Residue replacements in a minibinder against a DUF1499 protein

The target was a bacterial DUF1499 domain-containing protein.

Target sequence: MPQRHSLKPCPDSPNCVSSHSHDPRHHIEPLAFSGTIDEAKEKLRTILERQFQAHITTDHDFYLHGEVTSPWFRFIDDIEFLFDAERHLIHVRSASRTGYWDLGVNRKRIERLRKQFADS

Starting binder sequence: SPERDAYFADILENFKDPDDFRREAARNARGELRRLRRDPSPRNRRALEDQRLRVRLIDEFLERKAQ

Predicted structure:
């Protein structure tokens, strides 16, 4: 079974941020982690599921994908993570599945996640 | 609800002030209408409905915050 090795690129729309993007409109910094990938993945899964209303749909050796939903709306945001063990970084992408503008939600989500991931 | 108010309070921080927040939310809904006109589908119709609901809920949140 093929493993995920890359993040999906961002479309033109402003409702996508990615640490792999070189475009300042989409760029966001990766997360930093310590310890093993397995430890970091479990910590990240726990935060996402408990605090971000995320449902993890894919869990590969170096990759996570989740769907973020809202209790008030039907739209879905995709959130992806790609682990780089050499640099101790987690590359991230957060993007709305539909629509064009996200009111800054995807960027804010990643910055909130960065803080909670670092603090725990 | 407190959870919904916290959600909108968090988003409000992305904007200069509450009027800017209202204007951008309304602009997003108008943009979604234009997308539906270009690509009519049940998925895009539901997206427009959600954007319009979001505008209404933002208005309610801002009215409560102004009290």
């Amino acid at each position: 079974m093929p493993q995920r090795h890359s993040l999906k690129p961002c479309p033109d729309s402003p409702n996508c941020v990615s640490s792999h993007s070189h475009d300042p409109r989409h760029h966001i910094e990766p997360l930093a982690f310590s310890g093993t990938i397995d430890e970091a993945k479990e910590k990240l899964r726990t935060i996402l599921e408990r605090q971000f209303q995320a449902h993890i749909t894919t869990d590969h050796d170096f990759y996570l994908h989740g769907e973020v939903t809202s209790p008030w709306f039907r739209f879905i945001d995709d959130i992806e993570f790609l682990f780089d063990a050499e640099r101790h970084l987690i590359h991230v992408r957060s993007a709305s599945r539909t629509g064009y503008w996200d009111l800054g939600v995807n960027r804010k989500r990643i910055e909130r996640l960065r803080k909670q991931f670092a603090d725990s | 609800s407190p959870e919904r108010d916290a959600y909108f309070a968090d988003i409000l921080e992305n904007f200069k002030d509450p009027d800017d927040f209202r204007r951008e939310a309304a602009r997003n809904a108008r943009g979604e209408l234009r997308r539906l006109r270009r690509d009519p589908s049940p998925r895009n119709r539901r997206a427009l409905e959600d954007q319009r609901l979001r505008v209404r809920l933002i208005d309610e949140f801002l009215e409560r915050k102004a009290q």

All structures described here, and all gains, losses and neutral effects, were computed rather than measured.

The first candidate carried Glu49Asp in the binder's third helix, where the glutamate had formed a salt bridge with target Arg74. By the model, it was more likely to bind, and it became the running best. The shorter aspartate kept the charge but only grazed Arg74, so the contacts did not explain the gain.

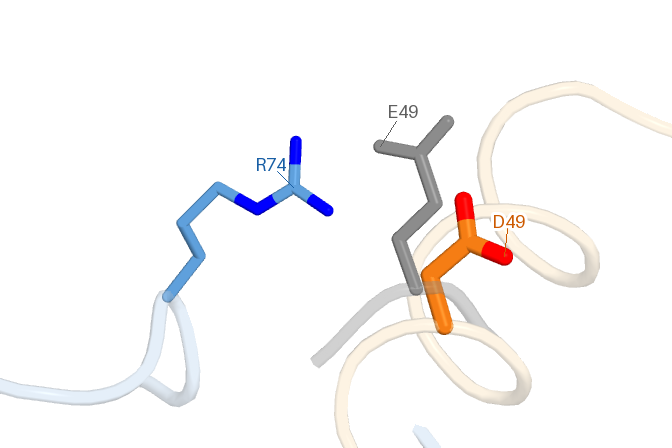
Glu49Asp beside target Arg74, with the old side chain in gray, the new one in orange and the target in blue. Each close-up shows one of several predicted models, with close polar atoms joined by dashes; only those that persist from model to model count as bonds in the text.

Asn14Asp, Glu32Met, Leu33Arg and Arg54Leu were then added together. Asn14 had hydrogen-bonded to the target backbone at Leu103 and Gly104, and Glu32 at Tyr100. Leu33 had made no stable contact, and Arg54 had lain against target Phe73, Phe75 and Leu103. The model judged this candidate more likely to bind, and all four replacements were kept. In a shifted pose, Asp14 formed a salt bridge with target Lys108, Met32 rested on Tyr100, and Leu54 met Trp101 and Leu103, while Arg33 stayed unengaged. Nonpolar side chains plausibly suited this aromatic surface better than charged ones, though no single replacement could be credited.

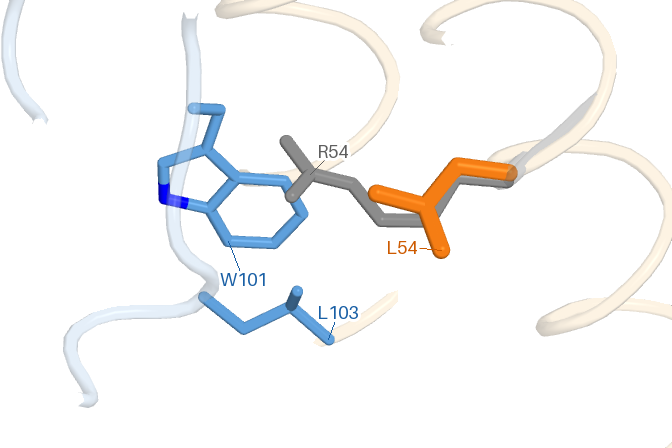
Arg54Leu with target Trp101 and Leu103, the old binder laid onto the new pose.

Phe61Tyr added a hydroxyl to a third-helix residue that had no lasting contact with the target. Binding became more likely in the model, and this candidate took over as the running best. Tyr61 also stayed off the target, suggesting an indirect effect. Binder Glu3, Tyr7 and Glu13 gained contacts with target Trp72, Phe73 and Lys108, respectively, while binder Arg35 left target Asp12 and Ser13.

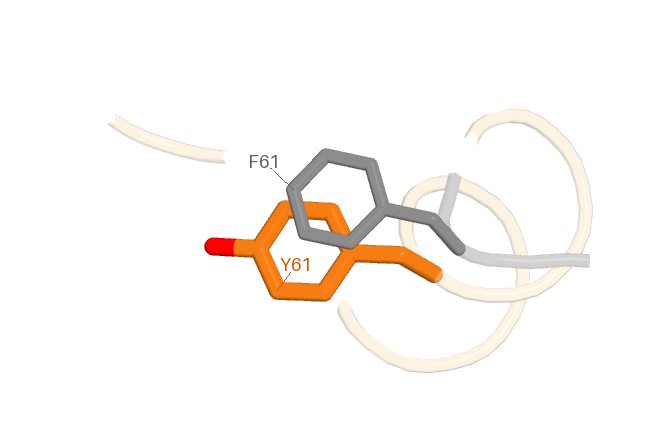
Phe61Tyr, with no target residue near enough to be drawn.

The next candidate combined Asp14Trp, Met32Trp, Arg35Ser and Gln51Trp. Asp14 had paired with target Lys108, Met32 and Arg35 had touched target Tyr100, and Gln51 had hydrogen-bonded to the backbone of target Trp101. It was far less likely to bind, by the model, and was discarded. It could not be placed reliably on the target, so crowding by three bulky indole rings remained only a conjecture.

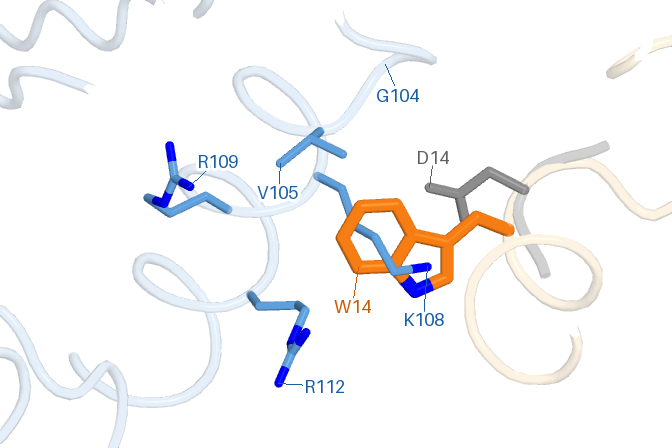
Asp14Trp laid onto the earlier pose, with target Gly104, Val105, Lys108, Arg109 and Arg112.

Asp14Asn alone removed the first-helix charge that had paired with target Lys108. The modelled likelihood of binding hardly moved, and Asp14 was retained. Asparagine still lay against Lys108 and regained its hydrogen bonding to the target backbone at Leu103 and Gly104, so one polar interaction apparently compensated for another.

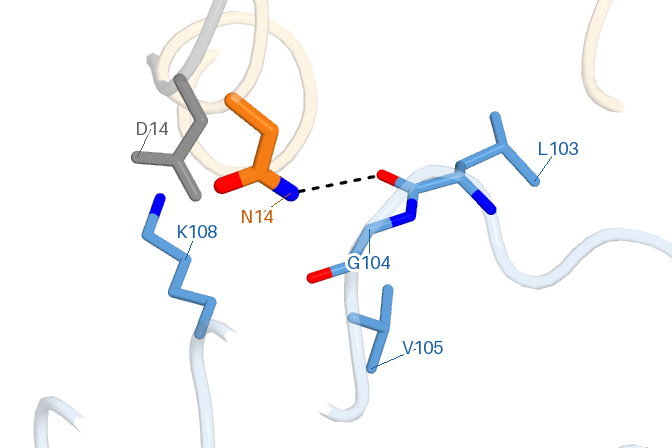
Asp14Asn with target Leu103, Gly104, Val105 and Lys108.

Tyr7Arg replaced a first-helix residue that had hydrogen-bonded to target Ser70 and nestled against Trp72 and Phe73. The model rated the candidate much less likely to bind than the running best. Of those partners, arginine kept only Trp72. A flexible, charged chain probably could not reproduce the fit of a flat ring bearing a hydroxyl.

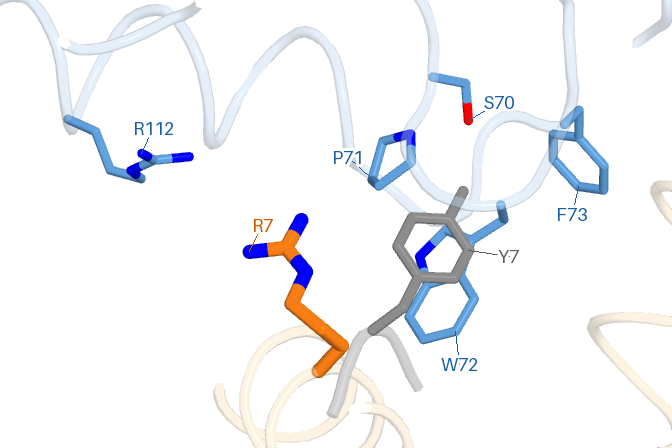
Tyr7Arg with target Ser70, Pro71, Trp72, Phe73 and Arg112.

A helical turn earlier, Glu3Phe altered a residue that had leaned on target Trp72. This candidate was about as likely to bind, by the model, and was not adopted. Phenylalanine found no steady partner, suggesting that the glutamate's contact had contributed little.

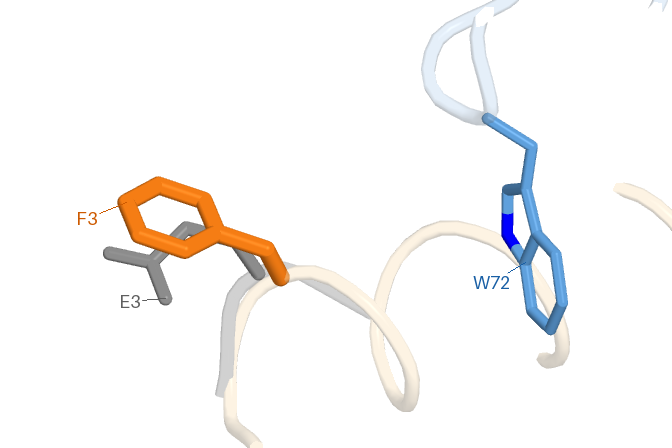
Glu3Phe with target Trp72.

Asp49Glu restored the starting residue at a position that by now had no stable contact with the target. Predicted binding was essentially unchanged, and Asp49 stayed. Glutamate did not engage the target either, so the earlier advantage of aspartate may have depended on the earlier pose.

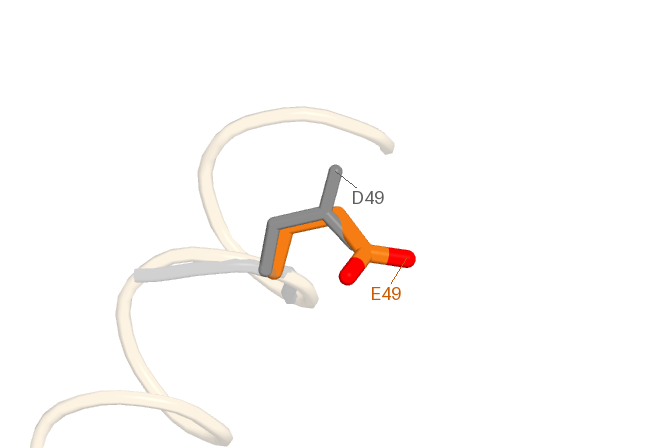
Asp49Glu, with no target residue close enough to be shown.

In the second helix, Glu24Pro changed a residue that had rested against target Trp101. Binding became far less likely by the model, and the replacement was dropped. Proline still touched Trp101, but binder Phe15 lost that ring, and Asp14 no longer packed against target Lys108. Lacking an amide hydrogen, proline may have distorted the helix and displaced these nearby residues.

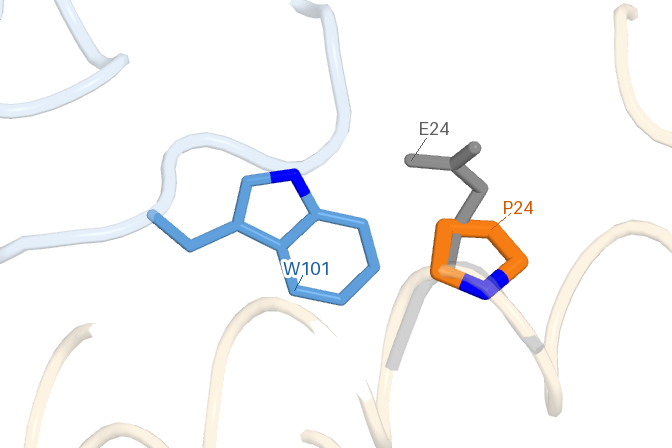
Glu24Pro with target Trp101.

Gly31Val, Ala47Asp, Gln51Met and Leu57Ala were tried together. Gly31 had skimmed target Tyr100, Ala47 had touched target Gly99, Gln51 had bonded to the backbone of target Trp101, and Leu57 had met target Phe73. The model found this candidate less likely to bind, and the running best stood. Val31 reached Tyr100, Asp47 hydrogen-bonded to the Gly99 backbone, Met51 lay against Trp101, and Ala57 contacted target Trp72. Losing the glutamine's hydrogen bond or the leucine's bulk may have outweighed these gains, but the effects were not separable.

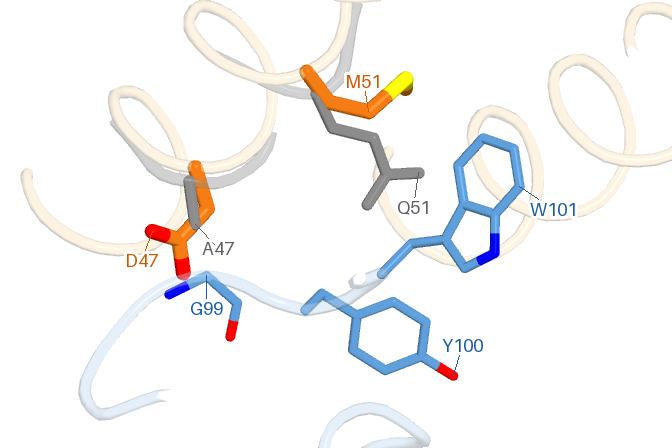
Ala47Asp and Gln51Met with target Gly99, Tyr100 and Trp101.

Another candidate joined Glu3Tyr, Asp10Ser, Glu24Met and Asn28Leu. Glu3 had touched target Trp72, Asp10 had made a backbone hydrogen bond to target Lys108 and a salt bridge with Arg112, and Glu24 and Asn28 had bordered target Trp101. By the model it was far less likely to bind, and it was set aside. No dependable pose emerged, leaving no contacts from which to infer a cause.

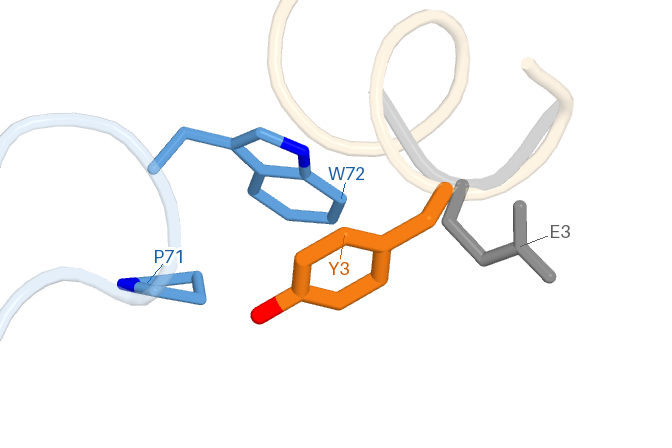
Glu3Tyr laid onto the earlier pose, with target Pro71 and Trp72.

Ile11Arg, Phe15His, Asn28Ser and Leu54Phe followed as a group. Ile11 had contacted target Leu103, the loop residue Phe15 and Asn28 had met target Trp101, and Leu54 had touched target Phe73 and Leu103. The modelled likelihood of binding fell sharply, and none was kept. Arg11 moved to target Val105, His15 only brushed Leu103, Ser28 stayed on Trp101, and Phe54 added target Phe75, while binder Asp14 lost its salt bridge. Placing polar groups on a hydrophobic patch was one plausible cost.

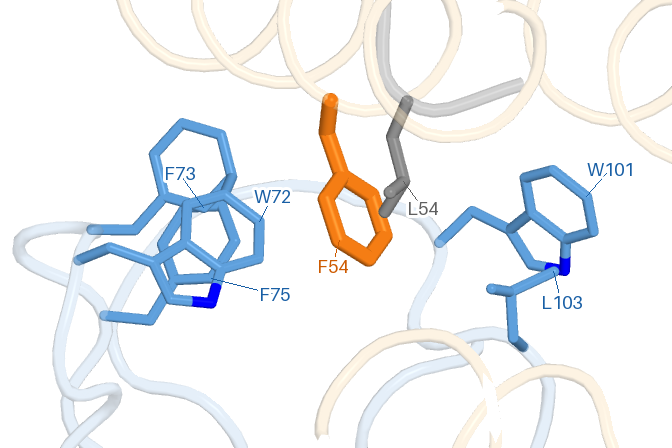
Leu54Phe with target Trp72, Phe73, Phe75, Trp101 and Leu103.

The next set comprised Ser1Leu, Arg4Phe, Asp10Val and Gln51Val. Arg4 and, faintly, Ser1 had touched target Trp72, Asp10 had engaged target Lys108 and Arg112, and Gln51 had held the backbone of target Trp101. This candidate was less likely to bind in the model and was not carried forward. Leu1 had no steady partner, Phe4 remained on Trp72, Val10 met Lys108, and Val51 met target Phe75. The valines had traded polar bonds for simple packing, which may have contributed to the decline.

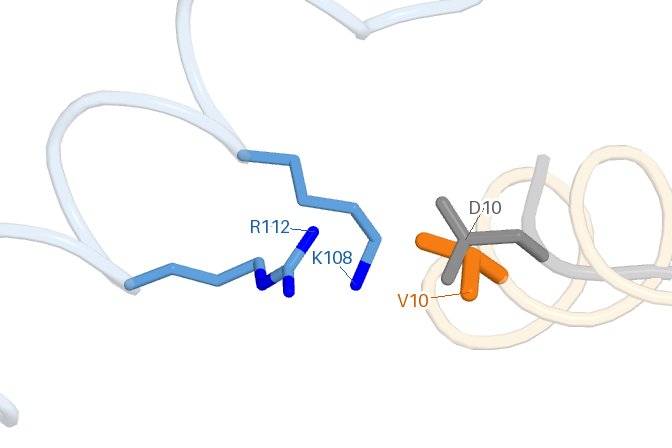
Asp10Val with target Lys108 and Arg112.

Leu57Ile moved the branch point of a third-helix side chain that had rested on target Phe73. The model saw binding as about equally likely, so leucine remained. Isoleucine scarcely reached Phe73, but binder Ile58 gained target Leu103 and Tyr7 gained target Pro71, perhaps offsetting the loss.

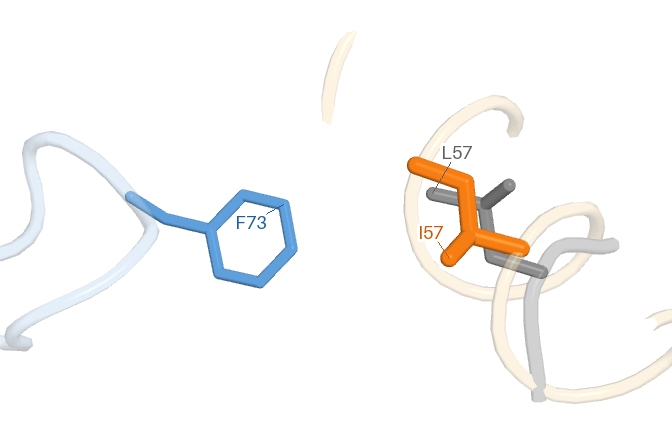
Leu57Ile with target Phe73.

Asn28Leu was then tested alone, at the second-helix position where asparagine had adjoined target Trp101. It left the binder far less likely to bind, by the model, and was rejected. Leucine touched both target Tyr100 and Trp101, but contacts shifted elsewhere, with binder Tyr7, Asp14 and Ala47 losing their packing against target Phe73, Lys108 and Gly99, respectively. The bulkier nonpolar group may have changed how the helices were seated.

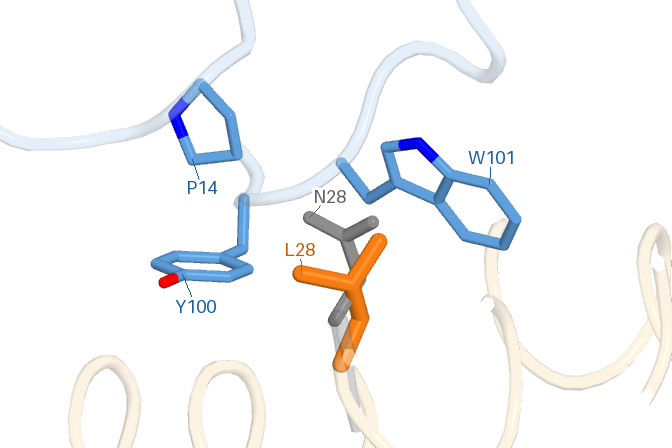
Asn28Leu with target Pro14, Tyr100 and Trp101.

Asn28Gly removed the same side chain from its place against target Trp101. By the model, this candidate was less likely to bind than the running best. Glycine made only glancing contact with target Tyr100 and Trp101, and its flexibility may have loosened the helix. Together with the leucine result, this suggested a site suited to asparagine's size and polarity.

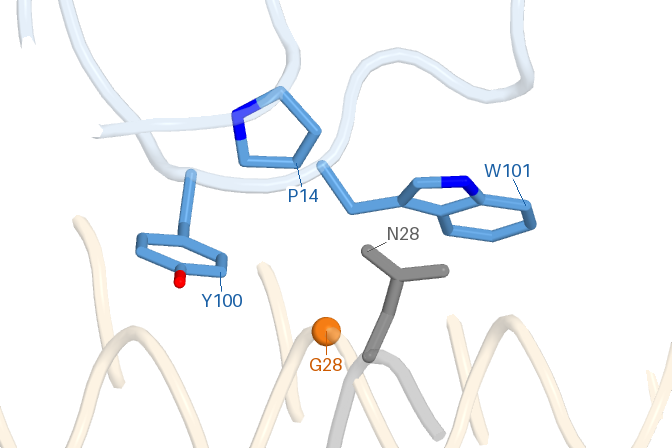
Asn28Gly with target Pro14, Tyr100 and Trp101.

Ile11Val shortened a first-helix residue that had lain against target Leu103. The predicted chance of binding stayed much the same, and isoleucine was retained. Valine preserved the contact, so a slightly smaller hydrophobic group appeared sufficient.

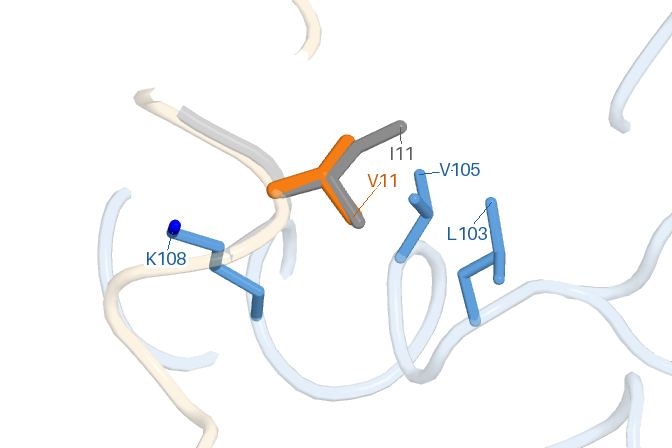
Ile11Val with target Leu103, Val105 and Lys108.

The best design overall was the third candidate, carrying Asn14Asp, Glu32Met, Leu33Arg, Glu49Asp, Arg54Leu and Phe61Tyr. By the model it was far more likely to bind than the starting design, and its interface was predicted with confidence.

Final binder sequence: SPERDAYFADILEDFKDPDDFRREAARNARGMRRRLRRDPSPRNRRALDDQRLLVRLIDEYLERKAQ

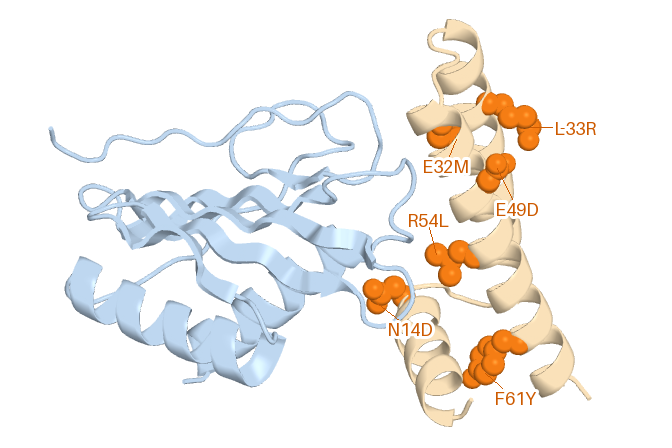
The final complex, with the target in pale blue, the binder in pale orange and the side chains that differ from the start as orange spheres.

The predictions favored a binder that covered target Trp72, Phe73, Tyr100, Trp101 and Leu103 with closely fitted side chains. Single replacements gave the clearest support to binder Tyr7, with its ring and hydroxyl, to a compact amide at position 28, and to a helix-compatible residue at 24. Hydrophobic residues at binder positions 11, 15, 32, 54 and 57 and a hydrogen-bonding glutamine at 51 were also favored, although that evidence came mainly from combined replacements. Binder Asp10, Glu13 and Asp14 complemented target Lys108 and Arg112, with asparagine serving about as well at 14. The predictions disfavored arginine at 7, proline at 24, and leucine or glycine at 28, along with combinations that introduced several tryptophans or made the hydrophobic contacts polar.